# A nanobody against an archaeal ferredoxin

The target is a ferredoxin from a Candidatus Woesearchaeota archaeon. The binding site covers a face of strands and the loops beside it, mixing charged and hydrophobic side chains.

Target sequence: MGKKYKIIYDKKGCIGGTICADVAPDFWKMEGDIATLTKPSAQKNEEYEELIIDEKDLQINIEAAEGCPVYVIKIIDLETGEQIVPKPR

Starting nanobody: QVQLQESGGGLVQAGGSLRLSCAASGYSISDDTVGWYRQAPGKEREFVAAILSLGGTHYADSVKGRFTISRDNAKNTVYLQMNSLKPEDTAVYYCAALDTSGPPTLYWGQGTQVTVSS

The two are predicted to dock like this:
């Protein structure tokens, strides 16, 4: 039931890796040299993309985010404000 | 000092409407994701609706088609229009704003009571 998370994707930091589209093809695709979110509810501008996901989709998107070499994907718990990805070092 | 202030709650008959407001002071919420949550006695707090910084909206299945979230950046306020209210919508409604301009910070309002009588 009901926990929501926010994905924030910084397109300006993307260096052209394909790992997120390989790991989570239901959520990510390659559009030219950069990844983009596939879901119709995703909101996008020239600098970033954002999407709200349900808890069932959290783990696969954590894996996609952690596969990105420059860590341009953040995932934040919308009820607590906790940044799930990247975790504090 | 940052504050979120909910208003617009009250007692309404089933089938009626209320408009909740979440007004921010001390900072601008125009770039935030803002959500509405509700909690009925003896139940866990549940997600109701959210508006993303770029304007997209999301709703819990139980309120789709009846509730509408909107944002008025000139007034630094987010609204929840609640139509076709049911007794099961009775709860304290909270707004929350997620500021991600730096490290994520989540601000909560104090809540406003909505009571729907049959």
């Amino acid at each position: 039931m009901g926990k929501k998370y926010k994905i924030i994707y910084d397109k300006k930091g993307c260096i052209g890796g394909t790992i997120c589209a390989d790991v989570a093809p239901d959520f990510w695709k390659m559009e030219g040299d950069i990844a983009t979110l596939t879901k119709p509810s995703a909101q996008k501008n020239e600098e970033y993309e954002e999407l709200i996901i349900d808890e069932k989709d959290l783990q696969i998107n954590i894996e996609a985010a952690e596969g990105c070499p420059v860590y341009v994907i953040k995932i934040i718990d919308l009820e607590t404000g906790e940044q799930i990805v990247p975790k504090p070092r | 000092q940052v504050q979120l202030q909910e208003s617009g709650g009250g007692l309404v008959q089933a089938g009626g409407s209320l408009r909740l407001s979440c007004a921010a002071s001390g900072y601008s919420i125009s770039d935030d994701t803002v959500g509405w949550y509700r909690q009925a006695p003896g139940k866990e707090r549940e997600f109701v609706a959210a508006i993303l910084s770029l304007g997209g909206t999301h709703y819990a299945d139980s309120v789709k088609g009846r509730f509408t979230i909107s944002r008025d950046n000139a007034k630094n306020t987010v609204y929840l229009q609640m139509n076709s209210l049911k007794p099961e919508d009775t709860a304290v409604y909270y707004c929350a704003a997620l500021d991600t301009s730096g490290p994520p910070t989540l601000y909560w309002g104090q809540g406003t009571q909505v009571t729907v009588s049959s």

Every structure and binding effect here is computed, and none is measured. Numbering runs sequentially along each chain, without an antibody scheme. Mutations always belong to the binder, and each variant is compared with the parent sequence, the best design so far.

## CDR2 and CDR3 on the strand face

Is binding predicted to get better or worse with L52I, S53I and P104R?

Result: Much worse. The model finds no reliable placement. In the parent, CDR2's L52 rests on target K6, E50 and I52, S53 hydrogen-bonds to target Y48 and E50, and CDR3's P104 touches target I76 and Q83. Isoleucine lacks serine's hydroxyl, but the mutations' effects cannot be separated here.

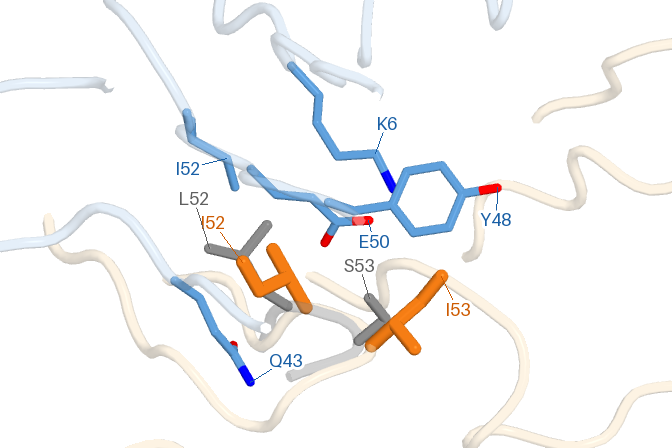
L52I and S53I near target K6, Y48, E50 and I52, with old side chains gray, new ones orange and target residues blue. Dashes in these pictures mark polar contacts in a single prediction; only those that persist from model to model count as bonds in the text.

Is L54K expected to enhance or reduce affinity?

Result: Reduce it sharply. No dependable complex emerges. CDR2's L54 nestles among target Q43, K44, N45, Y48 and E50, its backbone hydrogen-bonded to E50. This patch probably suits a compact hydrophobic side chain better than a long charged one.

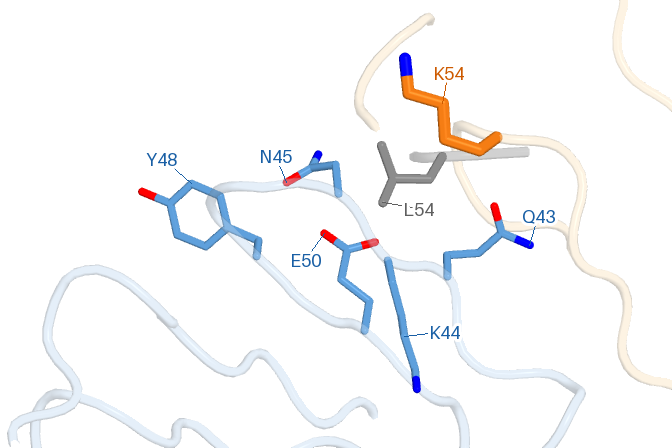
L54K beside target Q43, K44, N45, Y48 and E50.

Following P103L, how does the binder compare with the parent?

Result: It is predicted to bind worse. Neither residue keeps contact with the target, so contacts offer no explanation. Proline's rigidity may help shape CDR3.

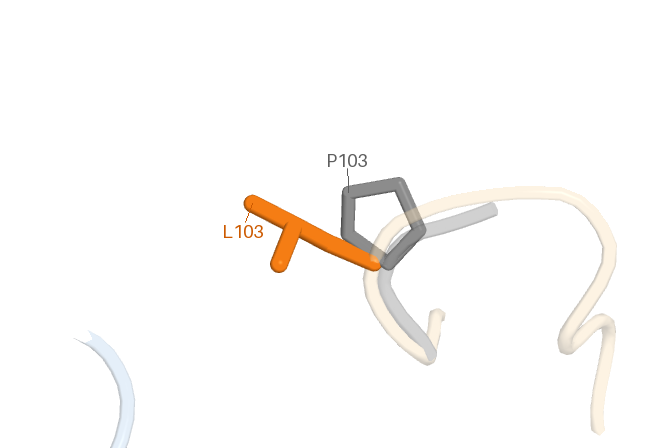
P103L, with no target residue near enough to draw.

How is predicted binding affected by G56H, H58L and P104E?

Result: Very negatively. The binder's placement becomes uncertain. In the parent's CDR2, the G56 backbone hydrogen-bonds to target Q43 and H58 lies against target I52. Glutamate at 104 may be a poor neighbor for hydrophobic target I76, though any of the mutations could be responsible.

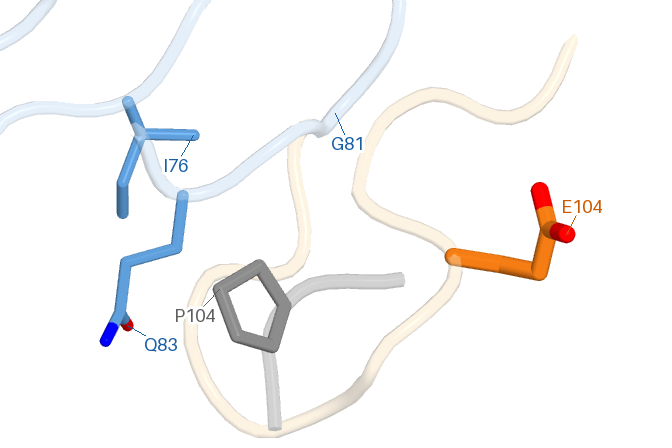
P104E overlaid on the earlier design's pose, near target I76, G81 and Q83.

Would L52I alone hurt the binder's grip?

Result: Yes, modelled binding weakens greatly. Isoleucine still touches target E50 and I52 but trades K6 for Q43, and binder L54 loses its backbone hydrogen bond to E50. Branching closer to the backbone may displace CDR2, which could also account for the earlier variant containing L52I.

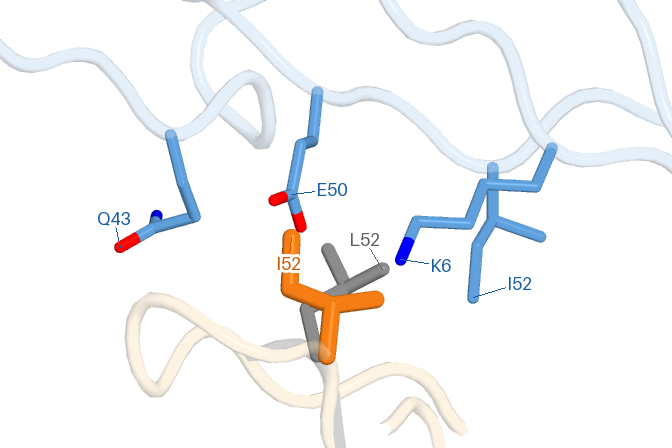
L52I beside target K6, Q43, E50 and I52.

Does binding get better or worse with L52I, L54F, L98K and T100G?

Result: Much worse, most likely. The model cannot settle on a pose. Besides the unfavorable L52I and a bulkier residue at 54, the variant puts a charge where CDR3's L98 meets target I76 and removes the T100 side chain that touches target I8.

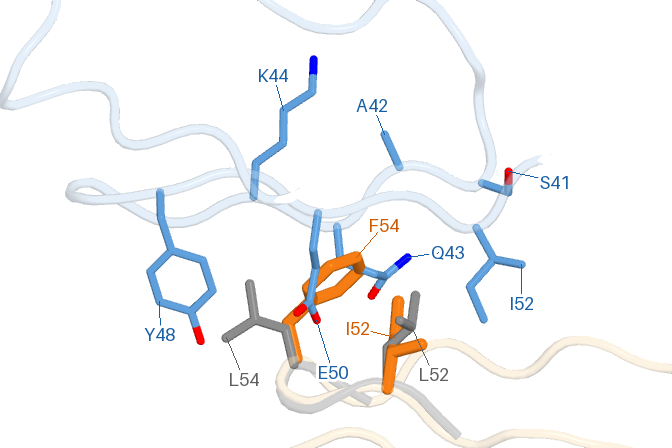
L54F and L52I overlaid on the earlier design's pose, near target Q43, Y48, E50 and I52.

## Around target K6 and Q43

Are S53K, T100D and T105R expected to enhance or reduce affinity?

Result: Enhance it, and this variant becomes the parent sequence. Binder D100 forms a salt bridge with target K6, and the backbones of D100 and G102 hydrogen-bond to target K74. Binder K53 gives up serine's side-chain hydrogen bonds but lies along target Y48 and E50, keeping the backbone bond to E50 despite sitting near the like-charged K6. R105 makes no lasting contact. The salt bridge is a plausible source of the gain, but it is not isolated.

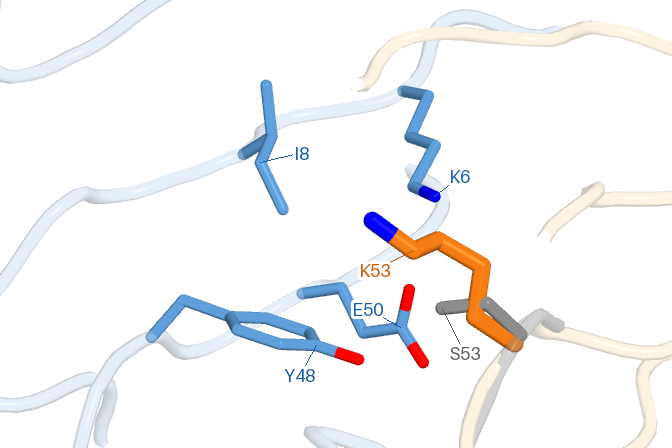
S53K beside target K6, I8, Y48 and E50.

Following L54N, G56K and P104A, how does the binder compare?

Result: It is predicted to bind far worse. No trustworthy pose remains. The variant swaps the leucine beside target Y48 for a polar residue, enlarges the glycine by target Q43 and trims the proline against target I76. Each could contribute.

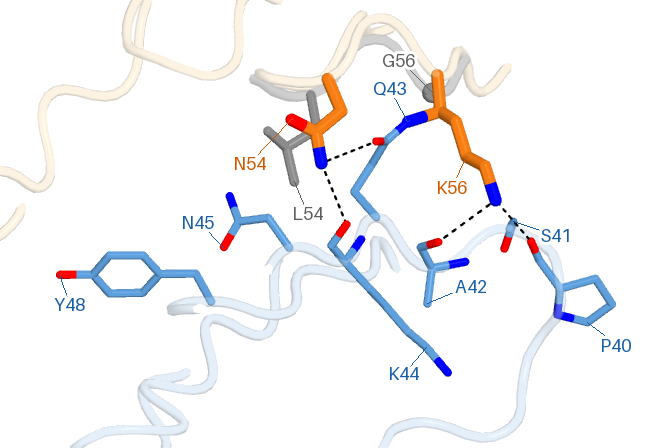
L54N and G56K near target S41, Q43, K44, N45 and Y48.

How is predicted binding affected by G56N?

Result: Very negatively. Asparagine keeps the backbone bond to target Q43 and adds hydrogen bonds to the target backbone at S41 and A42. However, binder L52 loses contact with target K6 and E50, and binder Y37 with target E79. A side chain here may shift the whole binder, costing more than the new bonds supply.

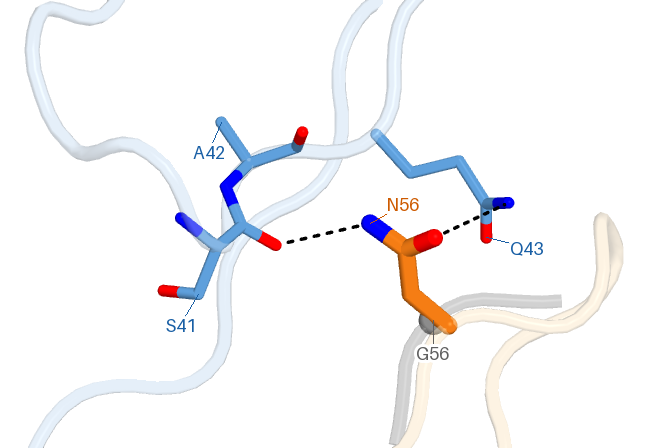
G56N beside target S41, A42 and Q43.

## CDR1 and the target's L78–G81 loop

Would L106I hurt the binder's grip?

Result: No, predicted binding holds steady, and the parent is kept. Both side chains at this CDR3 position cover target E79, T80 and G81, while binder F47 gains contact with target L78. This loop seems tolerant of either shape.

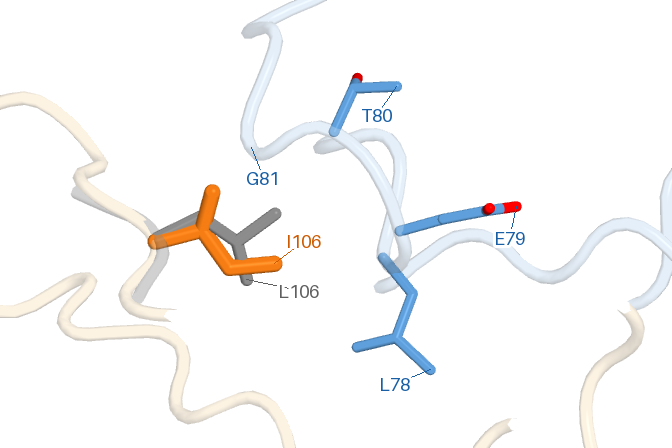
L106I beside target L78, E79, T80 and G81.

Does binding get better or worse with D32L?

Result: Better, most likely, and D32L is carried forward. This CDR1 position has no stable target contact before or after, so contacts do not explain the gain. Removing a charge or altering the loop's shape might matter.

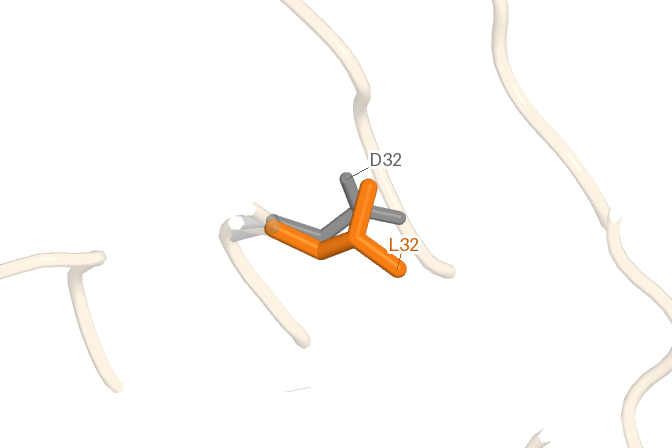
D32L, with no target residue within drawing range.

With L32 in place, is L106I expected to enhance or reduce affinity?

Result: Neither, so the parent stays. Isoleucine keeps target T80 and G81 but leaves E79. Binder F47 picks up target L78 and binder L98 picks up target K6, changes that may offset the loss.

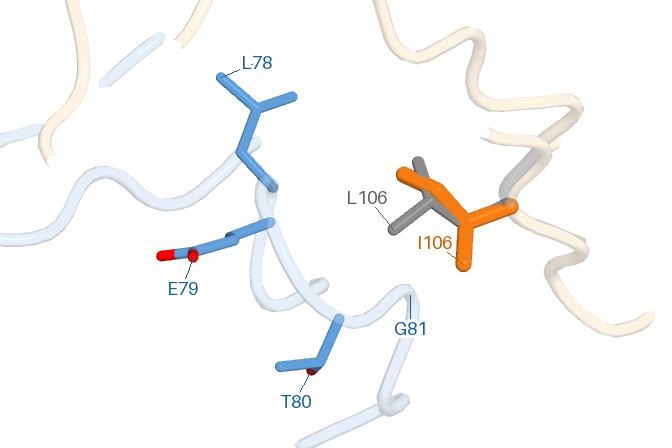
L106I near the target loop of L78, E79, T80 and G81.

## CDR2 near target K4 and I52, with CDR3

Following A50W, L54H, H58D and L106E, how does the binder compare?

Result: It is predicted to bind far worse. The model gives no credible arrangement. Tryptophan adds bulk where CDR2's A50 grazes target I52, the leucine at 54 is lost, and acids replace residues beside target I52 and E79. Crowding or charge repulsion is possible, but no single cause is established.

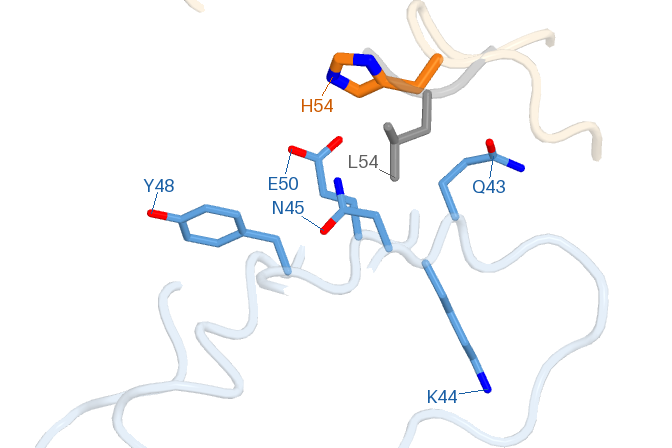
L54H beside target Q43, K44, N45, Y48 and E50.

How is predicted binding affected by K53S, H58Y, D100T and P103L?

Result: Negatively. Binder S53 regains its hydrogen bonds to target Y48 and E50, and Y58 bonds to the target backbone at S41 and I52. But T100 offers target K6 a hydrogen bond in place of the salt bridge, and CDR3's backbone bonds to target K74 disappear. These losses may matter, although P103L is also unfavorable alone.

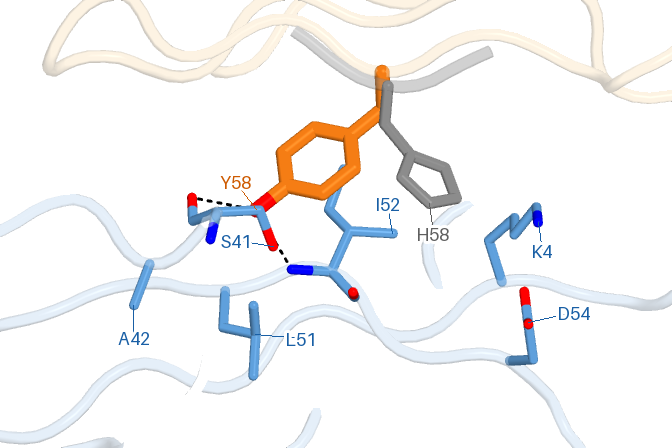
H58Y near target K4, S41, L51 and I52.

Would T33P, A50L, L52P and P104R hurt the binder's grip?

Result: Yes, modelled binding weakens drastically. The pose becomes unreliable. Proline cannot supply the hydrogen bond from CDR1's T33 to target K6, and at 52 it may distort CDR2. Larger residues beside target I52 and I76 could add to the loss.

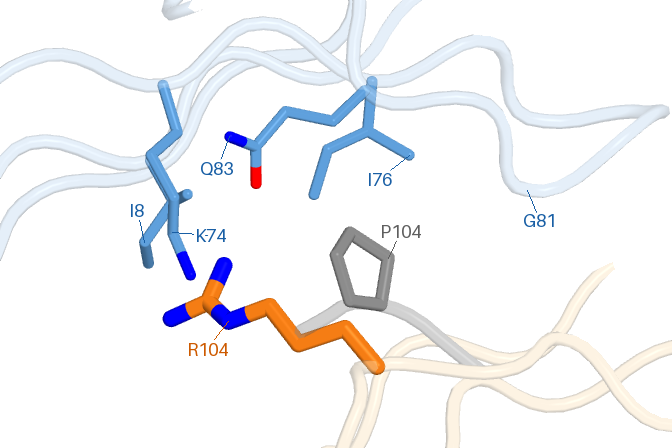
P104R overlaid on the earlier design's pose, near target K74, I76 and Q83.

Does binding get better or worse with H58N, Y59R, S101K and L106I?

Result: Better, most likely, and all four enter the parent sequence. Binder N58 hydrogen-bonds to target K4, which histidine only leaned against, and still touches target I52. Binder R59 and K101 merely brush target K4 and K74, respectively, while I106 rests on target T80 and G81. L106I alone makes little difference, so the gain probably involves the others, perhaps the new hydrogen bond.

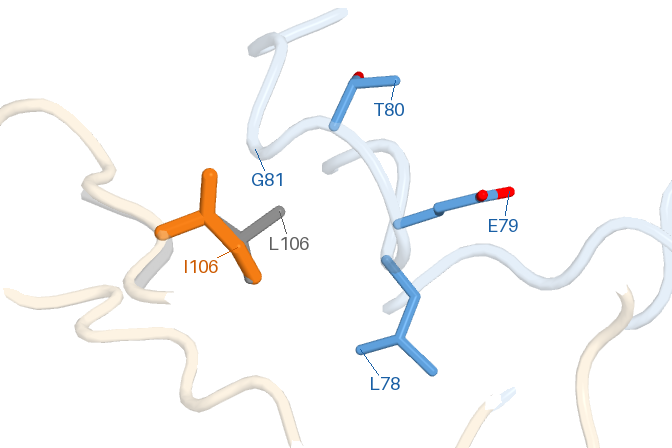
L106I next to target L78, E79, T80 and G81.

Are L52H, N58E, G102W and P104Y expected to enhance or reduce affinity?

Result: Reduce it greatly. Binder H52 leaves target K6 and E50, E58 loses the hydrogen bond to target K4, and W102 loses the backbone bond to target K74. Binder Y104 still touches target I76 and Q83, but Y37's bond to target L78 is gone. Such scattered losses suggest a shifted binder, without identifying which mutation moves it.

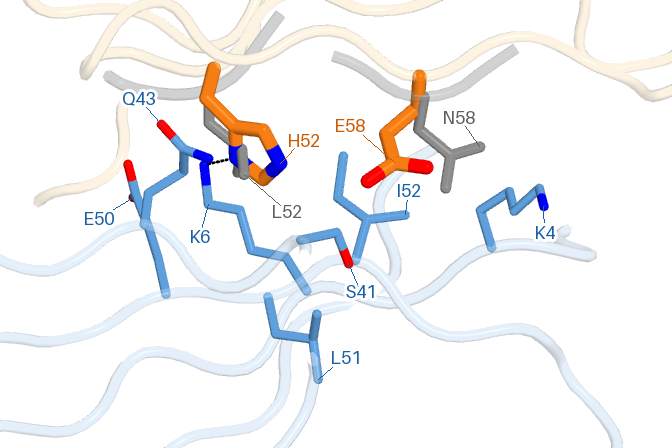
L52H and N58E near target K4, K6, E50 and I52.

## What this target wants

The best design carries D32L, S53K, H58N, Y59R, T100D, S101K, T105R and L106I. It is predicted to bind far better than the start, with a confidently modelled interface.

Final sequence: QVQLQESGGGLVQAGGSLRLSCAASGYSISDLTVGWYRQAPGKEREFVAAILKLGGTNRADSVKGRFTISRDNAKNTVYLQMNSLKPEDTAVYYCAALDDKGPPRIYWGQGTQVTVSS

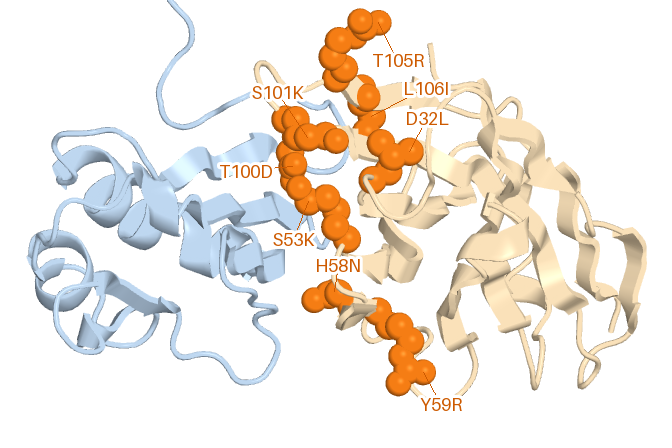
The final complex, with the target pale blue, the binder pale orange and side chains that differ from the start as orange spheres.

The predictions favor keeping CDR2's L52, L54 and G56 against the target's Q43–I52 stretch, since even single substitutions there cost heavily. They also favor polar partners for the target's lysines: T33 and acidic D100 for K6, N58 for K4, and the CDR3 backbone for K74. D100 and N58, like K53, are supported only in combination with other mutations.

In the preferred models, binder L98 and P104 give target I76 nonpolar cover, and either leucine or isoleucine serves at 106. Framework residues Y37, R45, F47 and W108, never varied, hold target L78 and E79, with R45 supplying a salt bridge. Away from direct contact, the predictions favor L32 and P103.

They argue against isoleucine at 52, lysine at 54 and a side chain at 56, and against adding hydrogen bonds at the expense of the surrounding packing.